Target, the bacterial large ribosomal subunit protein uL22: MESTAHLRFLRMSPRKISTVAELIRGKPVEAALNILKFTKRAAAKPVEKLIKSAVANATDKSKGQVDVDTLYVKTISVDQGPTQRRFMPRAMGRATPIKKKTAHVHVVLAEAKK

Starting binder, a 124-residue nanobody (VHH): QVQLVESGGGLVQAGGSLRLSCAASRRTSSIKTMAWFRQAPGKEREFVAKIIFILDRTTYGDSVKGRFTISRDKGKNTVYLQMDSLKPEDTAVYYCAAGLRSSYRNSESEFDYWGQGTQVTVSS

Folding the sequences together gives this model.
Amino acid sequence: MESTAHLRFLRMSPRKISTVAELIRGKPVEAALNILKFTKRAAAKPVEKLIKSAVANATDKSKGQVDVDTLYVKTISVDQGPTQRRFMPRAMGRATPIKKKTAHVHVVLAEAKK
Amino acid sequence: QVQLVESGGGLVQAGGSLRLSCAASRRTSSIKTMAWFRQAPGKEREFVAKIIFILDRTTYGDSVKGRFTISRDKGKNTVYLQMDSLKPEDTAVYYCAAGLRSSYRNSESEFDYWGQGTQVTVSS
């Protein structure tokens, strides 16, 4: 069985999130959650919440028959979301561009089979 | 070995409230779940509530949803069962259980350690 969760429009650059995603890709869910709990990166908390959401979805889909111990992070992908482009007016006719990057994060959990 | 000690049982009127406590004799990271079961005379032991520590996820038996709340002390292997809107059919011995796996299954076989039980009696 597989379970998915999505985090859309996260106001954080995809690169920062990808650094955290690499730490947990392919790992058992319990190990991944422990890694995220102790990772001092801004992206750790949103990703942790995303993993927990995917576990909840797995539980709902299986009507409570899935063990957390059998789940692993099969896929975690980080896609670029919309970038807001703004200009801050400056004196003497200049404008400073402001870019606000967003990201979409998608996770797939699967059961580890014998 | 882990020993579980329940406390807080007693007699209460229907509609009343009671709070049970369960403490593990040893603080260890190997305990991953704690739960409450109950057994009324002449009946099979019934799942009441469970908390999975890594997720902070609680689950409840259908007969107690909305009335009972399981909680824990963070960093300790101590759990509580707040029982509200008690009914005479809640009368039972309540057992604390602890498990070494993060299982969503609620059967007795998923738990490795058991307490001695504490009596809860709800009078009409």

The site on uL22 comprised the helical residues E30, L33, N34, K52, V55, A56, T59, V68 and D69, together with the loop residues G64, Q65, V66 and D67. Every structure and binding effect described here was computed, not measured. Numbering runs sequentially along each chain and follows no antibody scheme. Each variant was built on the best design so far, called the parent. The first parent was the starting nanobody, which could not be placed reliably on the target.

Judged against the parent, the CDR2 mutations I54K and R57Y conferred diminished predicted binding. They put a charge in place of a branched hydrophobe and an aromatic ring in place of a charge. Neither design docked convincingly, so no contact could account for the drop.

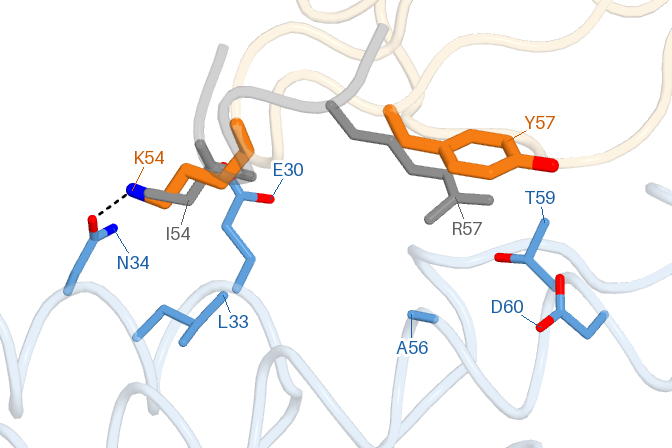
I54K and R57Y near target E30, L33, N34, A56 and T59, with old side chains in gray, new ones in orange and target residues in blue. Here and below, any dashes link polar atoms that lie close in one sampled model; the text counts only contacts that most of the models share.

R101G with Y104Q, both in CDR3, rendered the binder less potent in the prediction. The pair removed a positive charge and a ring, and glycine would also loosen the backbone. The binding mode stayed unresolved, and the variant was dropped.

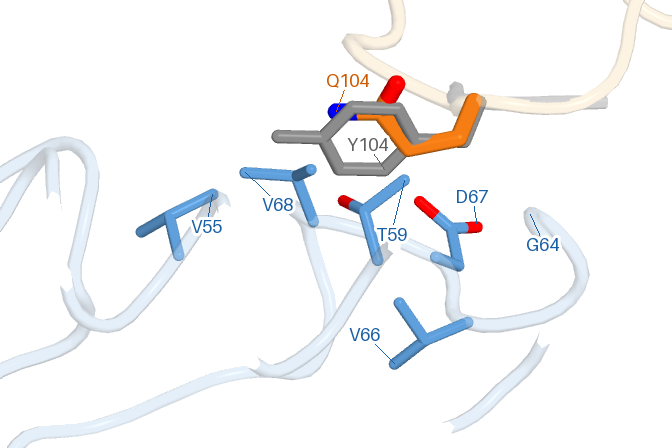
Y104Q, shown with target V55, T59 and G64, and V66 to V68.

In silico, S102I lowered affinity for the target. Replacing this small CDR3 hydroxyl with a branched hydrophobe did not settle the nanobody into a pose, leaving no structural explanation.

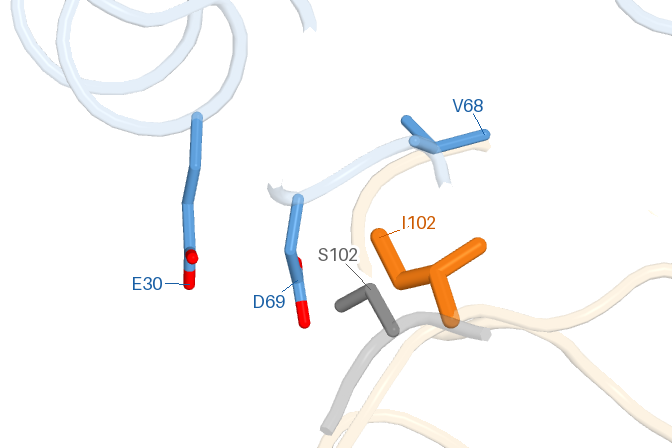
S102I, shown with target E30, V68 and D69.

S102F with Y104H conferred weaker modelled binding than the parent had. CDR3 now carried a phenyl ring at 102 and a smaller, more polar ring at 104, but still had no dependable position on uL22.

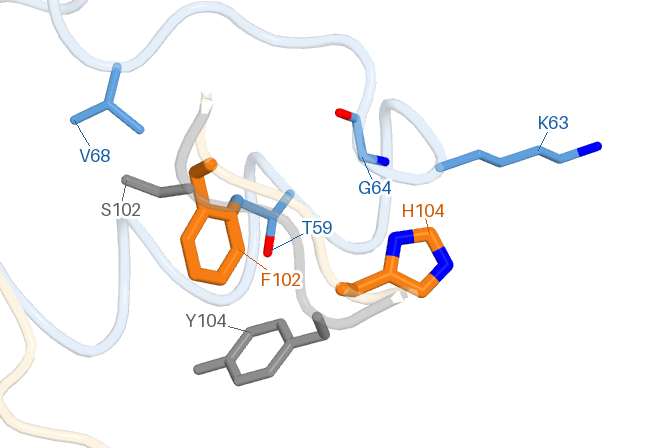
S102F and Y104H near target T59, K63, G64 and V68, with the parent laid onto the variant's pose.

L55V in CDR2 with R105Y in CDR3 was predicted to make the binder less potent. One mutation shortened an aliphatic side chain and the other removed a positive charge. With the placement again uncertain, neither could be singled out, and the starting sequence remained the parent.

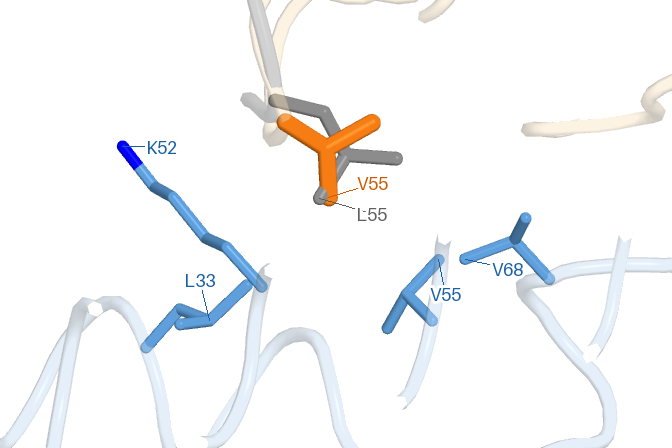
The binder mutation L55V, shown with target L33, K52, V55 and V68.

The CDR3 mutations S102I, S103T, Y104A and E110V together raised computed affinity, and a defined interface appeared. Binder I102 lay against target E30, V68 and D69, with main-chain hydrogen bonds to V68 and D69. T103 rested on target D67 and hydrogen-bonded to it. A104 fitted against target T59, G64 and V66, pairing its backbone with that of V66. V110 made no persistent contact.

CDR3 thus ran along the target's 64–69 stretch much as one strand pairs with another. The β-branched isoleucine and threonine favor an extended backbone, and alanine may have allowed a close approach. S102I had not helped alone, so the gain belonged to the combination. All four mutations were carried forward.

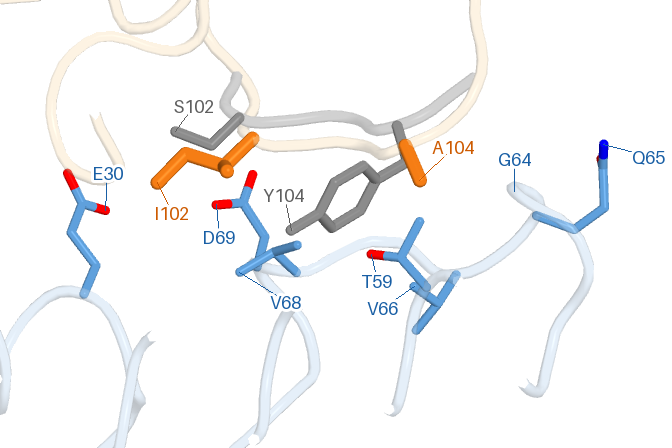
S102I and Y104A, shown with target E30, T59, G64 to V66, V68 and D69.

Judged against this new parent, I54L with R105D conferred greatly diminished predicted binding. Binder I54 had leaned on target L33. R105 had formed a salt bridge with target D67, lain along Q65 and made a backbone hydrogen bond to G64. The variant no longer held a reliable pose. An aspartate facing D67 would turn attraction into repulsion, which seemed the likelier cause, although the change of shape at 54 was not tested separately.

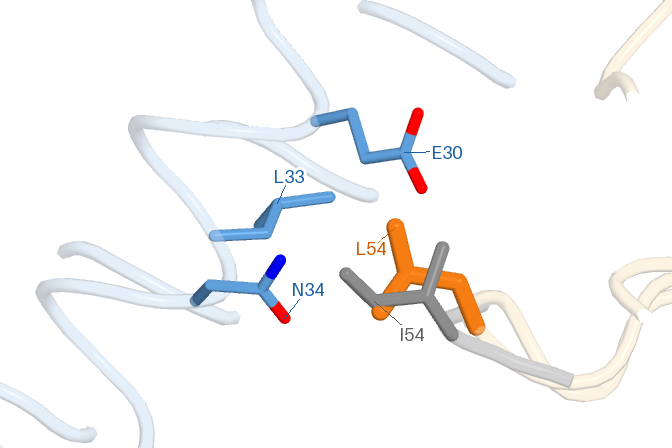
I54L, shown with target E30, L33 and N34.

I54Y, D56H, R101Y and I102H rendered the binder far less potent in the model. In the parent, I54 touched target L33, D56 paired with target K52, R101 only grazed target D69, and I102 was lodged against target E30, V68 and D69. The defined binding mode disappeared. Losing the acid at 56 and putting polar rings in place of both isoleucines were plausible causes, but their shares could not be separated.

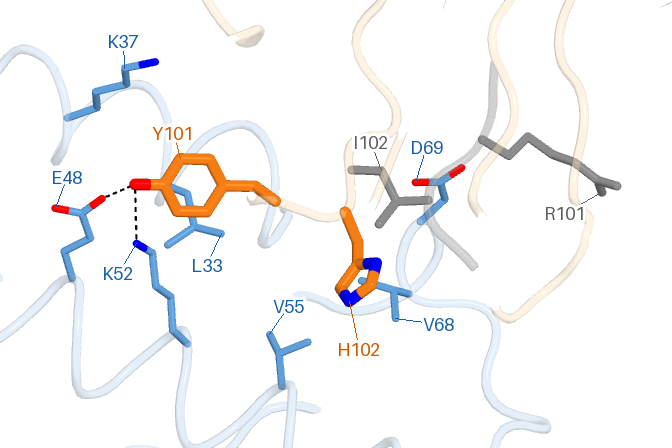
R101Y and I102H, shown with target residues including L33, K52, V55, V68 and D69.

In silico, D56E in CDR2 with S107G in CDR3 raised affinity. Binder E56 kept the salt bridge that aspartate had made with target K52, and position 107 had no lasting target contact as either residue. The longer acid may have reached the lysine more comfortably, or glycine may have eased the CDR3 conformation, but the contacts did not distinguish these ideas. Both mutations entered the parent.

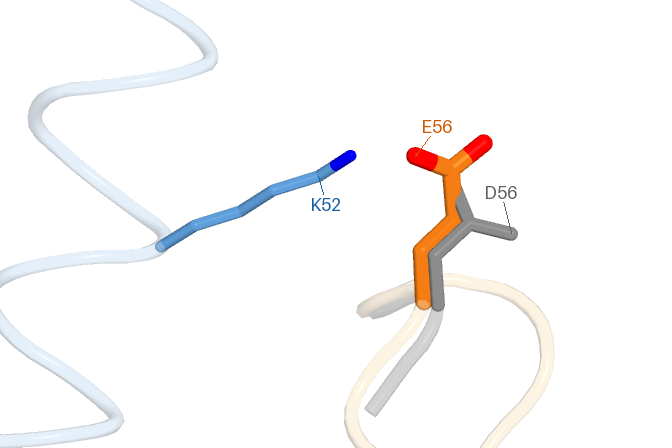
D56E, shown with target K52.

T33S in CDR1 conferred improved predicted binding over the parent. Neither threonine nor serine engaged the target steadily, and the only contact change noted was that binder R57 stopped touching target T59. That did not explain the gain, which may have been an indirect effect on the neighboring loops. The serine was kept.

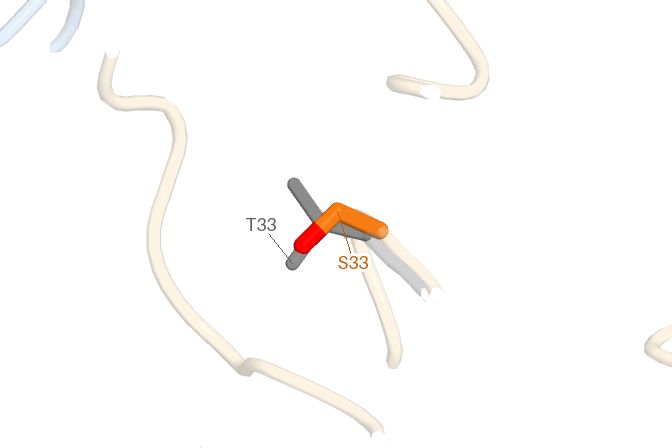
T33S, with no target residue close enough to be drawn.

S30L, also in CDR1, left the binder about equally potent in the prediction. This binder position stayed clear of the target before and after, so the added hydrophobic surface apparently had nothing to bury against. The parent was retained.

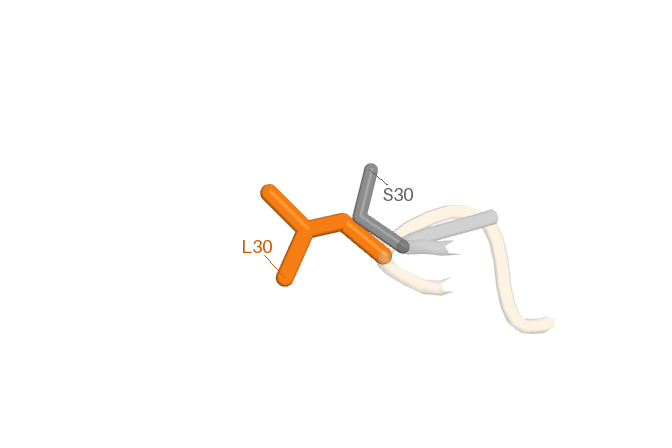
S30L, with no target residue near enough to appear.

R57Y with A104Y lowered computed affinity. Binder R57 had rested on target A56, whereas Y57 found no stable partner. Y104 touched target V55 and T59 but gave up alanine's contacts with G64 and V66, including the backbone hydrogen bond. The main-chain bond from binder R105 to target G64 also went, as did its contact with Q65 and a hydrogen bond from T103 to the backbone of target V66. Binder I54 gained a contact with target N34, which evidently did not compensate.

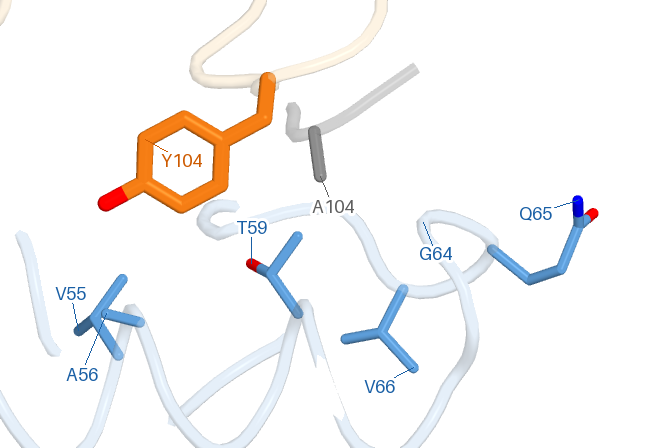
A104Y, shown with target V55, A56, T59 and G64 to V66.

Judged against the same parent, R57Y alone conferred diminished modelled binding. Arginine's contact with target A56 gave way to a glancing touch on T59. A flexible chain can lay its methylenes across a helix surface, and the rigid ring presumably could not follow that path.

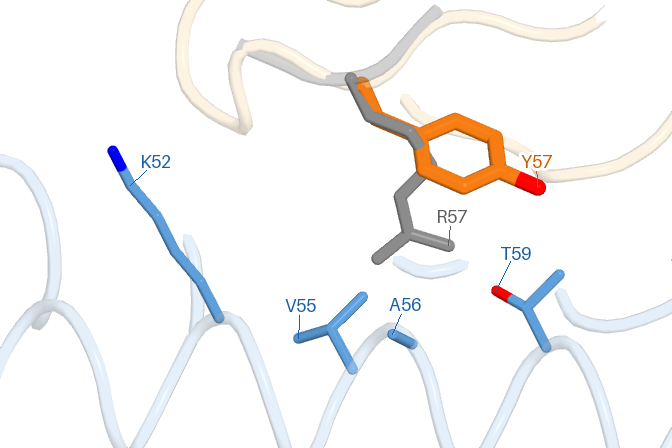
R57Y, shown with target K52, V55, A56 and T59.

L55Y with R57L was predicted to render the binder much less potent. In the parent these CDR2 residues covered adjacent helical positions, binder L55 on target V55 and binder R57 on target A56. The variant could not be docked with confidence. Tyrosine may have been too large for the leucine's place, or leucine a poor substitute for arginine's reach; neither was tested alone.

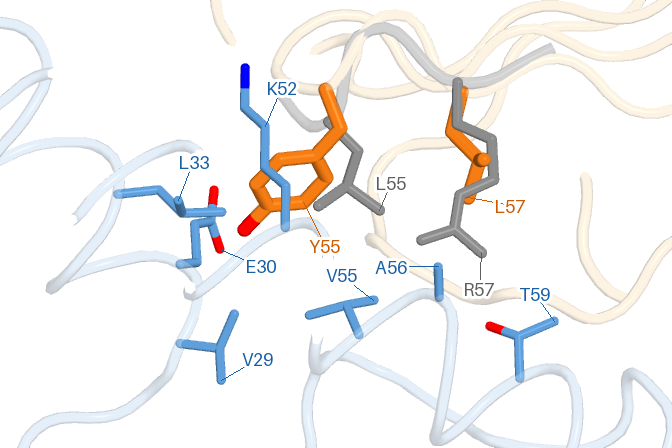
L55Y and R57L near target L33, K52, V55, A56 and T59, with the variant laid onto the parent's pose.

In silico, A104Y by itself lowered affinity. The ring reached target V55, T59 and V68, and binder I54 again picked up target N34. However, the hydrogen bonds from binder residues 103 and 104 to the target V66 backbone were lost, along with that from R105 to target G64. Binder R57 also left target A56. This suggested that a bulky residue at 104 pried CDR3 away from the target loop, and that the new side-chain contacts were worth less than the backbone pairing.

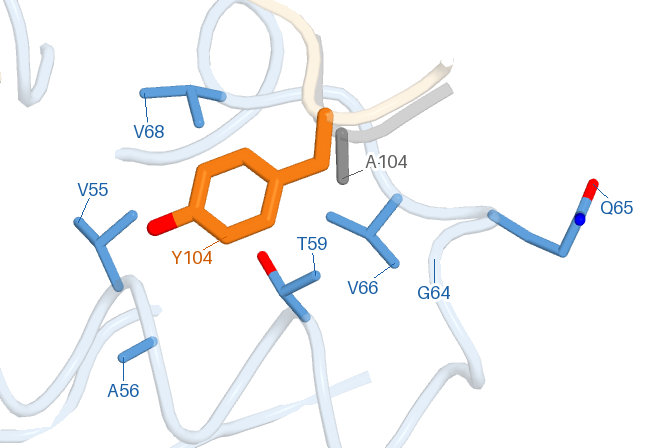
A104Y, shown with target V55, A56, T59, G64 to V66 and V68.

R57P with T103A conferred sharply diminished predicted binding, and the pose became indeterminate. Alanine lacked the hydroxyl of T103, a residue that had hydrogen-bonded to target D67 and the V66 backbone. Proline removed the side chain that had lain on target A56 and would also constrain CDR2. Either change could have been responsible.

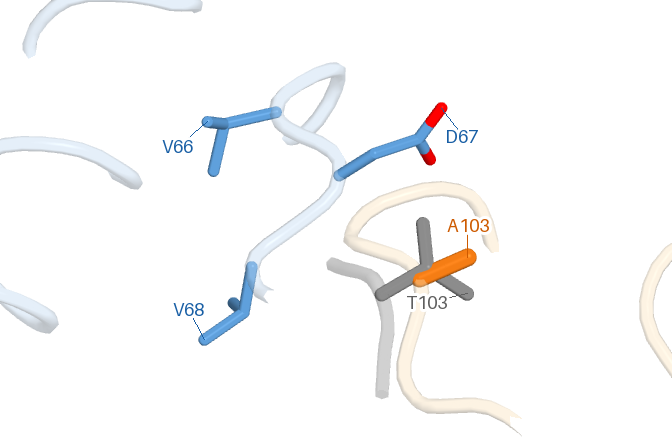
T103A near target V66, D67 and V68, with the variant laid onto the parent's pose.

The best design overall carried T33S, D56E, S102I, S103T, Y104A, S107G and E110V. Its predicted binding was far better than that of the starting nanobody, although the modelled interface was only moderately certain.

Final sequence: QVQLVESGGGLVQAGGSLRLSCAASRRTSSIKSMAWFRQAPGKEREFVAKIIFILERTTYGDSVKGRFTISRDKGKNTVYLQMDSLKPEDTAVYYCAAGLRITARNGESVFDYWGQGTQVTVSS

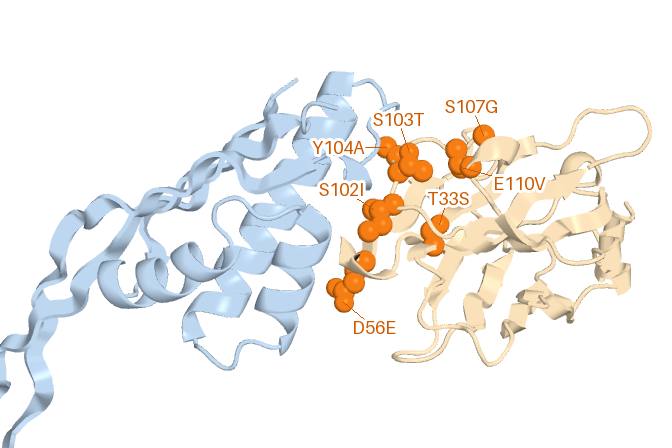
The final complex, with the target in pale blue, the binder in pale orange and side chains that differ from the start as orange spheres.

Taken together, the predictions favored a CDR3 that pairs its backbone with target residues 64–69. That segment had a branched hydrophobe at 102 against target V68, a threonine at 103 to hydrogen-bond with target V66 and D67, a small residue at 104, and an arginine at 105 opposite target D67. CDR2 covered the helical surface, with aliphatic I54 and L55 on target L33 and V55, an acid at 56 for target K52, and a long, flexible arginine at 57 over target A56. In CDR1, K32 added a salt bridge to target E30.

The clearest things to avoid were tyrosine at 104 or 57, each of which weakened predicted binding on its own. With less certainty, because they came in combinations, the predictions also disfavored an acid at 105, loss of the acid at 56 or the hydroxyl at 103, rings at 54, 55 or 102, and leucine or proline at 57.